The target is a histidine kinase from Actinomycetes, possibly a single domain of it.

Target sequence: MPVRLDVEVTARPSAGVEAVAYFVVSESLTNIAKHARATCAEVSVRTVGGLLSIRVVDDGVGGAGEKHGSGLRGLRQRVAAVDGVLTLDSPVGRGTSIEVELPCE

Starting minibinder sequence: PPPPPRWKIRLPRVRAENPEDEEEALELFRRLYPEYKGDEDDPMTPEEAARFLMDLIFGNPPGDKYTFELEFEVV

Here is the predicted structure of the unmutated complex.
Amino acid sequence: MPVRLDVEVTARPSAGVEAVAYFVVSESLTNIAKHARATCAEVSVRTVGGLLSIRVVDDGVGGAGEKHGSGLRGLRQRVAAVDGVLTLDSPVGRGTSIEVELPCE
Amino acid sequence: PPPPPRWKIRLPRVRAENPEDEEEALELFRRLYPEYKGDEDDPMTPEEAARFLMDLIFGNPPGDKYTFELEFEVV
Repeated sequence: MPVRLDVEVTARPSAGVEAVAYFVVSESLTNIAKHARATCAEVSVRTVGGLLSIRVVDDGVGGAGEKHGSGLRGLRQRVAAVDGVLTLDSPVGRGTSIEVELPCE
Repeated sequence: PPPPPRWKIRLPRVRAENPEDEEEALELFRRLYPEYKGDEDDPMTPEEAARFLMDLIFGNPPGDKYTFELEFEVV
């Protein structure tokens, strides 16, 4: 499966911010492997105005939500713990888009 | 529950605005994922793949824009 990784960063973030970014990517790769049936994906990571912005998009089956045991609830908790914002858009049949913005000072 | 999936990752292409940065990014990828490590298959857990991507994302010279065209295969 093709994956495009786009990177535009100014510096390595703090260990706490990087740990949350790591969980975002780890859960996204797990979900894509298990559920998406995607033909491609895009990962975008960039720094903008003191925020680290992470976007993961696939063209899979969509319909992802915060079901029990899905990992997304835990991911929202981790993002909230560093005052970040997580946005999920996963309409059935239209792929999944996860966007996370983390303050990185 | 079934075992977690594993990933094999290849880098067909890297692009940056500066050719010097392209070469450094390719060299970083080779250090992080050497072709000749151990057995025939060296697939990564999602956690290992995420760590590898973090090192790739943040290990290159800052200030340029990088595009990595990767191939991911679940095994």

All structures and binding outcomes here are predictions from modeled interfaces, not measurements.

What does mutating the binder with R51→A + I57→A + N60→Q do to the strength of the complex?

Result: It is predicted to weaken it, so the starting design remains the running best. In the binder's second helix, I57 rests against target L5, V7 and V45, whereas the shorter alanine no longer reaches L5. A51 settles against target Y22, which arginine only grazed, and loop position 60 has no lasting contact either way. Poorer filling of a hydrophobic patch may be the cost, though the three mutations cannot be separated.

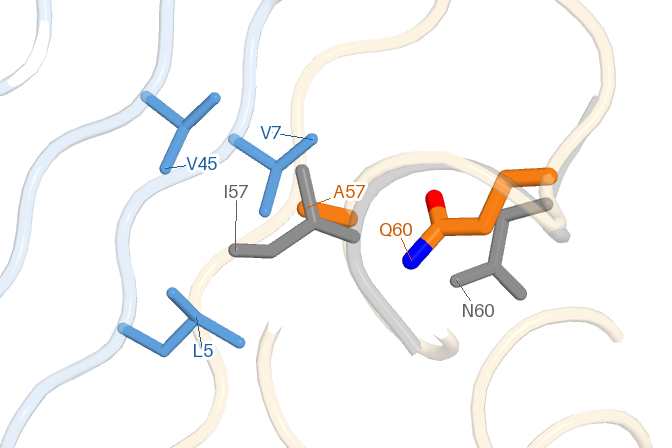
I57→A and N60→Q with target L5, V7 and V45; old side chains are gray, new ones orange and target residues blue. In every panel, a dashed line is a polar contact in that particular model; the text counts only contacts that most of the models share.

Would you expect Y66→V to help this binder engage the target?

Result: No, predicted engagement is about the same, and the mutation is not kept. Position 66, in the binder's third strand, forms a backbone hydrogen bond with target V7. Valine suits a strand and preserves that bond, which may explain why it is tolerated.

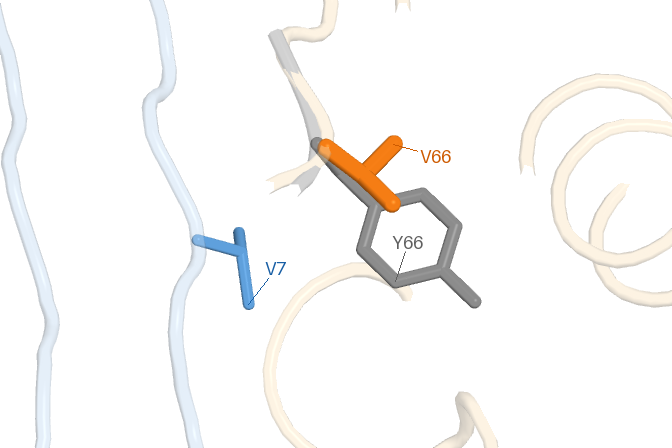
Y66→V beside target V7.

Does A50→Y + F58→W + T67→W disrupt the binder's association with the target?

Result: Yes, predicted association is greatly disrupted. On the binder's second helix, A50 fits against target Y22, V25 and S26, but tyrosine touches only Y22. W58 keeps phenylalanine's partners, adding target A21 and a hydrogen bond to E18. In the third strand, W67 still lies against target R4 but loses threonine's hydrogen bond to D6. The binder also shifts, suggesting that these larger side chains together overcrowd the interface.

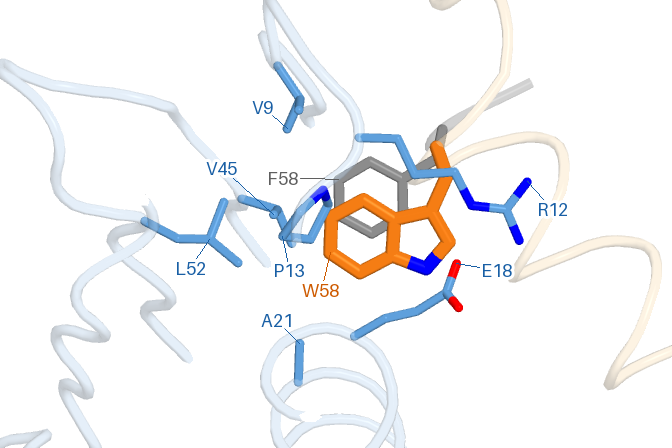
F58→W among target V9, R12, P13, E18, A21, V45 and L52.

What does W7→F + R51→A + Y66→F do to the strength of the complex?

Result: The model predicts a weaker complex. In the binder's first strand, F7 retains tryptophan's contacts with target L29 and A33 but gives up M1. Position 51 still only brushes target Y22, and F66 keeps the backbone bond to V7. Binder L70 also parts from target V3. No one mutation can be blamed from this variant.

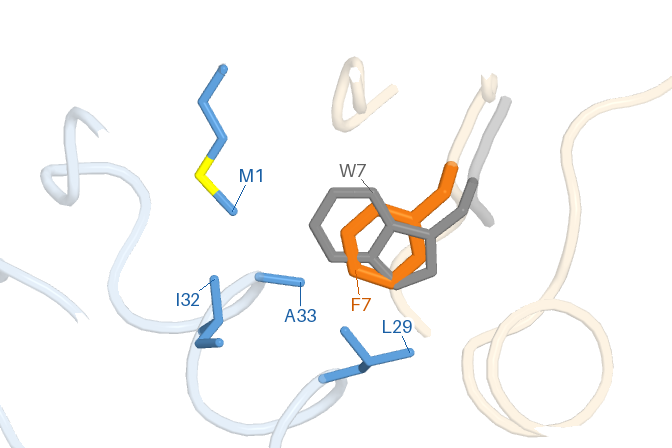
W7→F near target M1, L29, I32 and A33.

Would you expect W7→K + P46→G + Y66→L to help this binder engage the target?

Result: No, it should severely hinder engagement. The model cannot place this variant reliably, so its contacts are unknown. Lysine brings a charge where W7 met hydrophobic target M1, L29 and A33, while glycine removes the ring that P46, in the second helix, laid against target T30. Either could plausibly hurt, and the role of leucine at strand position 66 is unresolved.

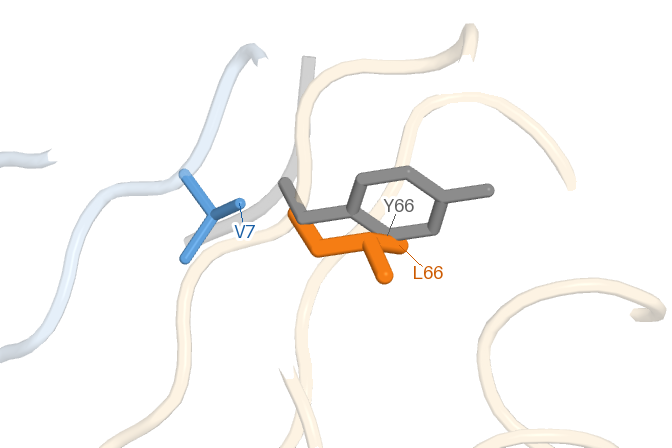
Y66→L beside target V7.

Does F58→L disrupt the binder's association with the target?

Result: Yes, a large disruption is predicted. Binder F58 sits among target V9, R12, P13, E18 and L52. Leucine keeps R12, P13 and E18 but misses the hydrophobic V9 and L52, and binder M54 loses target V25. This pocket appears to need the reach and broad face of the phenyl ring, so hydrophobicity alone is not enough.

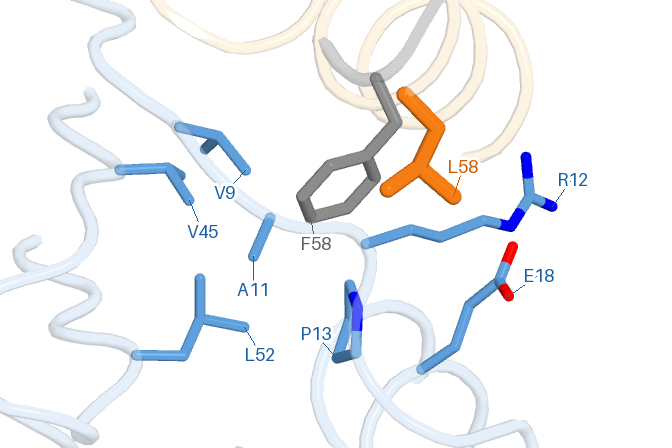
F58→L among target V9, A11, R12, P13, E18, V45 and L52.

What does E47→L do to the strength of the complex?

Result: It weakens it in the prediction. Binder E47, early in the second helix, hydrogen-bonds through its backbone to target Y22. Leucine keeps the bond and adds side-chain contact with Y22, while binder L70 loses target V3. The local contacts do not explain the decline, although glutamate's charge generally suits the start of a helix.

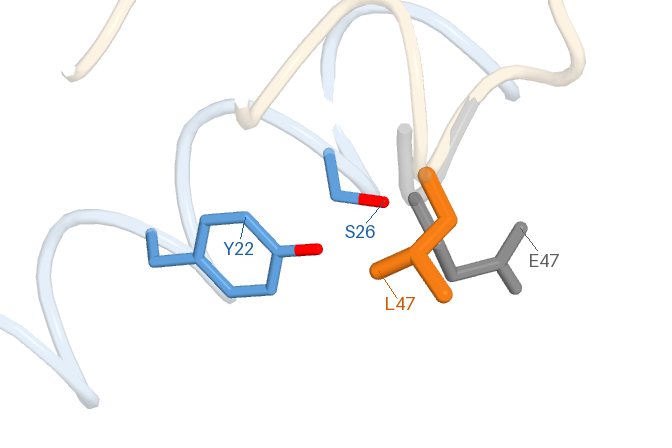
E47→L near target Y22 and S26.

Would you expect F52→L to help this binder engage the target?

Result: Yes, it should help, and this variant becomes the running best. Binder position 52 lies in the second helix and has no persistent target contact with either side chain. Any benefit is presumably indirect, perhaps because leucine favors a helix or fits better within the binder.

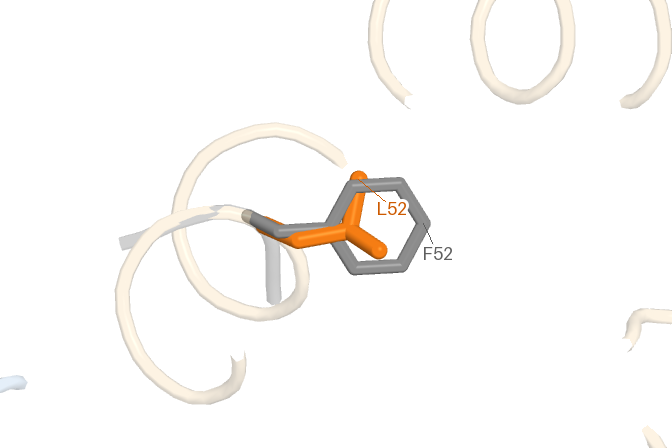
Binder F52→L, with no target residue close enough to draw.

With F52→L now in place, does Y66→F disrupt the binder's association with the target?

Result: Yes, modeled association suffers greatly. Only a hydroxyl is removed, and the backbone bond to target V7 survives, though binder L70 loses target V3. Valine was tolerated here in the starting design, so a simple need for the hydroxyl does not fit. The contacts leave the size of this drop unexplained.

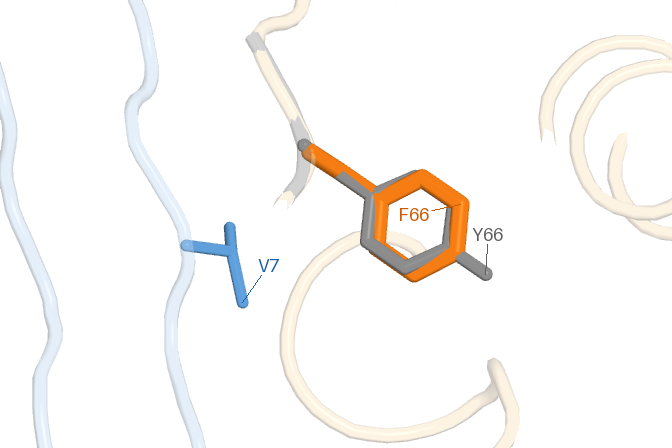
Y66→F beside target V7.

What does E40→L do to the strength of the complex?

Result: It is expected to weaken it. Neither residue at this binder loop position makes steady contact with the target, so the interface offers no explanation. Swapping a charge for a greasy side chain may be unfavorable for the loop itself.

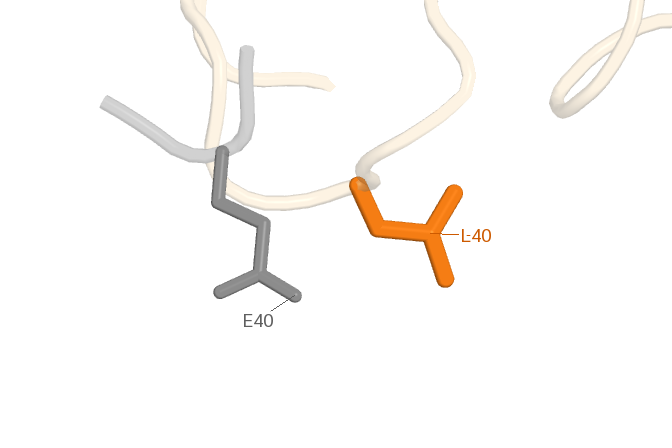
E40→L, with the old binder laid onto the new pose and no target residue close enough to draw.

Would you expect P62→K to help this binder engage the target?

Result: No, it should hinder engagement. Binder P62, in the loop before the third strand, leans on target T10. Lysine trades that for a backbone hydrogen bond with V9, and binder P61 picks up target V9 and A11. Proline's rigidity and fit against T10 may be worth more than these new contacts.

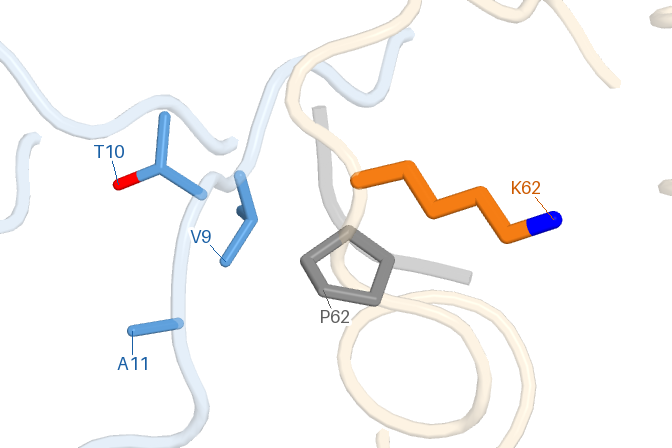
P62→K near target V9, T10 and A11.

Does F68→Q disrupt the binder's association with the target?

Result: Yes, the prediction is a severe disruption. F68, in the binder's third strand, bonds backbone to backbone with target L5 and covers the L5 and V7 side chains. Glutamine merely skims L5, and binder L70 loses target V3. A polar residue probably leaves this hydrophobic surface poorly covered and loosens the strand pairing.

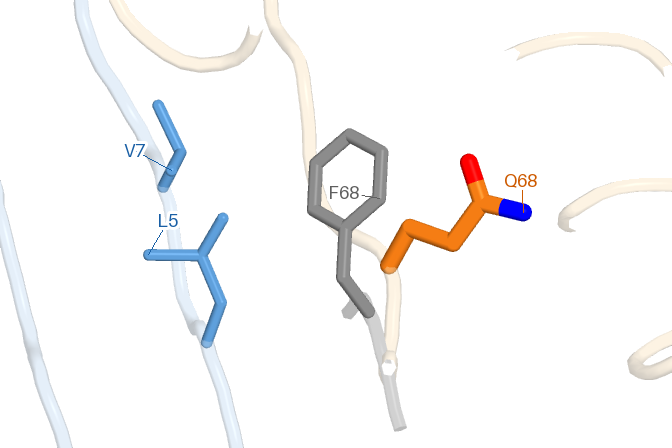
F68→Q beside target L5 and V7.

What does M54→A + K65→T + Y66→F do to the strength of the complex?

Result: It sharply weakens the modeled complex. From the binder's second helix, M54 spans target A21, Y22 and V25, whereas alanine reaches only Y22. Nearby, binder P46 loses target T30 and E47 loses its bond to Y22. Loop residue 65 still touches target E8, now without a complementary charge, and F66 still bonds to V7. Lost helix packing may contribute, but Y66→F was already very costly alone.

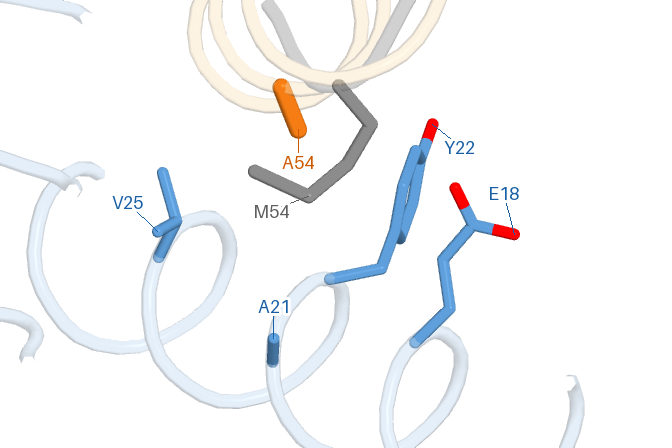
M54→A near target E18, A21, Y22 and V25.

Would you expect E47→Q + F58→H + E71→D to help this binder engage the target?

Result: No, engagement is predicted to be far poorer, and no dependable arrangement of the complex emerges. Beforehand, binder E47 bonds to target Y22, F58 occupies its pocket, and E71, in the third strand, bonds to the backbone of target M1. The smaller, more polar histidine is a reasonable suspect given the leucine result at 58, but its effect is not isolated.

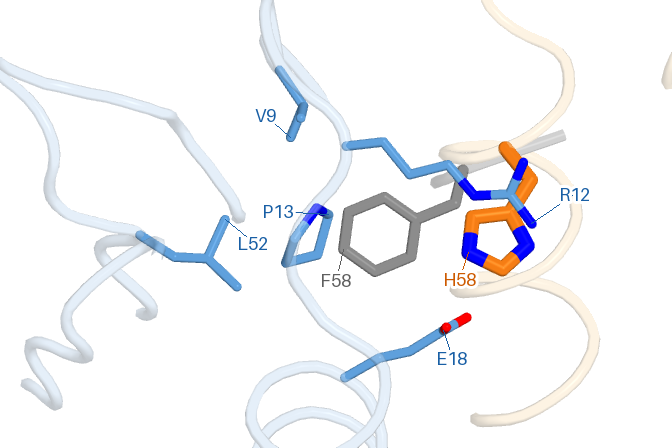
F58→H among target V9, R12, P13, E18 and L52.

Does W7→I + P46→T + K65→I disrupt the binder's association with the target?

Result: Yes, association is computed to fall steeply. Binder W7 touches target M1 and A33 in the running best, while isoleucine holds no steady contact. T46 keeps proline's contacts with target L29 and T30 and adds a hydrogen bond to T30. I65 stays against target E8 but lacks lysine's positive charge. Losing the aromatic ring, the charge or both could outweigh the new bond.

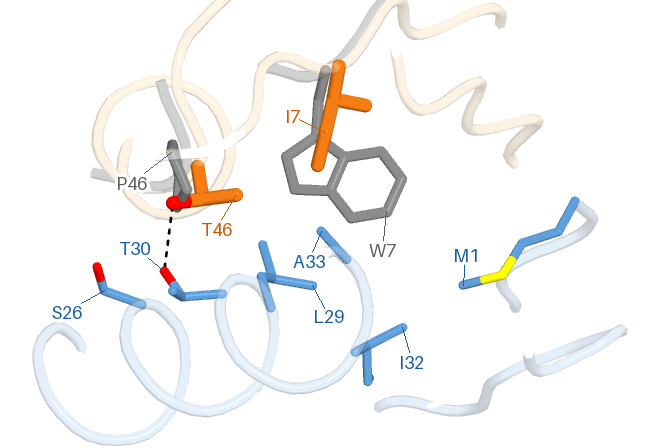
P46→T and W7→I near target M1, S26, L29, T30, I32 and A33.

What does A50→M + M54→Y + F58→M do to the strength of the complex?

Result: It is predicted to weaken it greatly, leaving the binder's position too uncertain to read contacts. All three sites lie on the helix face that meets the target. Larger residues at 50 and 54 may crowd target Y22 and V25, while flexible methionine may fill the F58 pocket poorly.

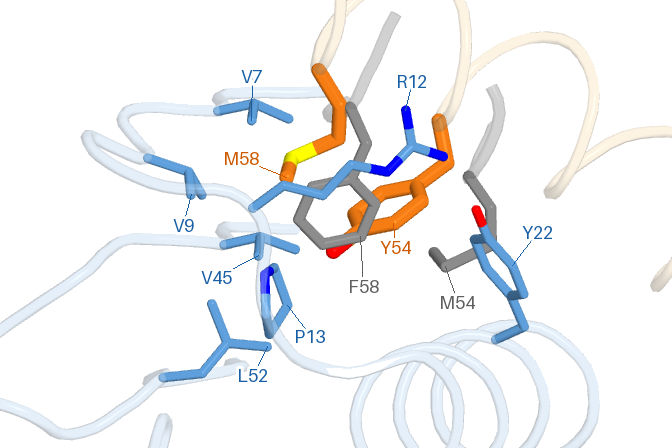
F58→M and M54→Y near target V7, V9, R12, P13, Y22, V45 and L52.

Would you expect W7→F + P46→S + R51→A to help this binder engage the target?

Result: Yes, it should help, and this variant becomes the running best. Binder F7 contacts target L29 and A33 in place of tryptophan's M1 and A33. S46 exchanges proline's packing against target L29 and T30 for a hydrogen bond to T30, and position 51 still just grazes Y22. Binder P5 gains target T30, and L70 gains L5. W7→F and R51→A fared worse alongside Y66→F in the starting design, so context seems to matter, and no single mutation earns the credit.

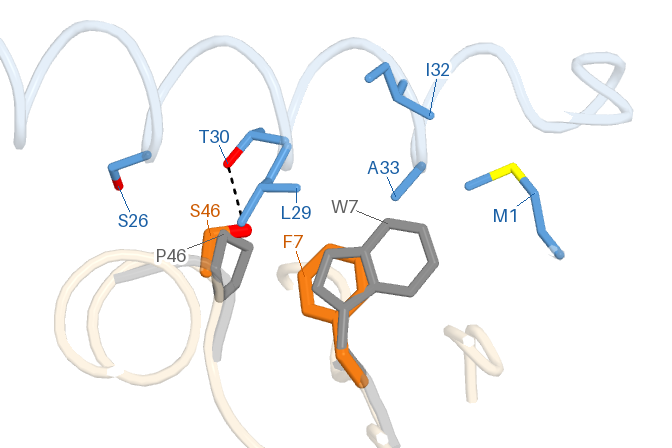
W7→F and P46→S near target M1, S26, L29, T30, I32 and A33.

The best design overall carries W7→F + P46→S + R51→A + F52→L and is predicted to bind better than the start, with a confidently modeled interface.

Final sequence: PPPPPRFKIRLPRVRAENPEDEEEALELFRRLYPEYKGDEDDPMTSEEAAALLMDLIFGNPPGDKYTFELEFEVV

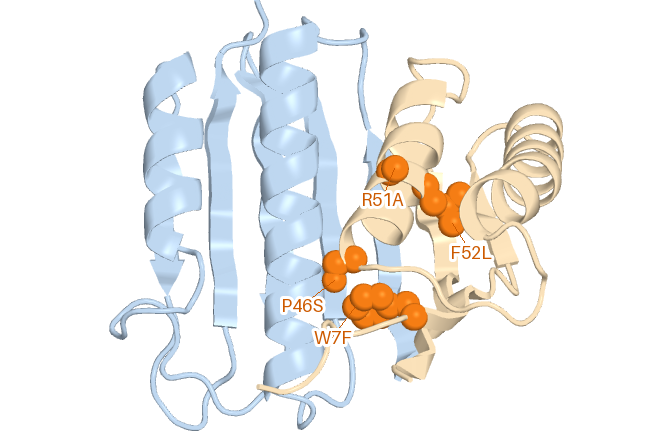
The whole final complex, with the target pale blue, the binder pale orange and side chains that differ from the start as orange spheres.

For this target, the predictions favor a binder strand paired along the target's edge, with G63, Y66, F68, L70 and F72 forming backbone bonds to V9, V7, L5, V3 and M1. The side chains at binder 68, 70 and 72 are hydrophobic, with the clearest evidence for F68. Alongside, they favor a helix offering a small residue at 50, methionine at 54, isoleucine at 57 and, above all, phenylalanine at 58 for the pocket by target V9 and L52. Only 58 was tested alone among these four.

At the margins, the best design keeps P62 against target T10 and K65 by E8, with an aromatic residue at 7 over L29 and A33 and serine at 46 bonding to T30. Away from the target, leucine is favored at binder 52. The predictions argue against crowding the helix face, shrinking its hydrophobic side chains or making them polar, and placing glutamine at 68, phenylalanine at 66 or leucine at 40 or 47.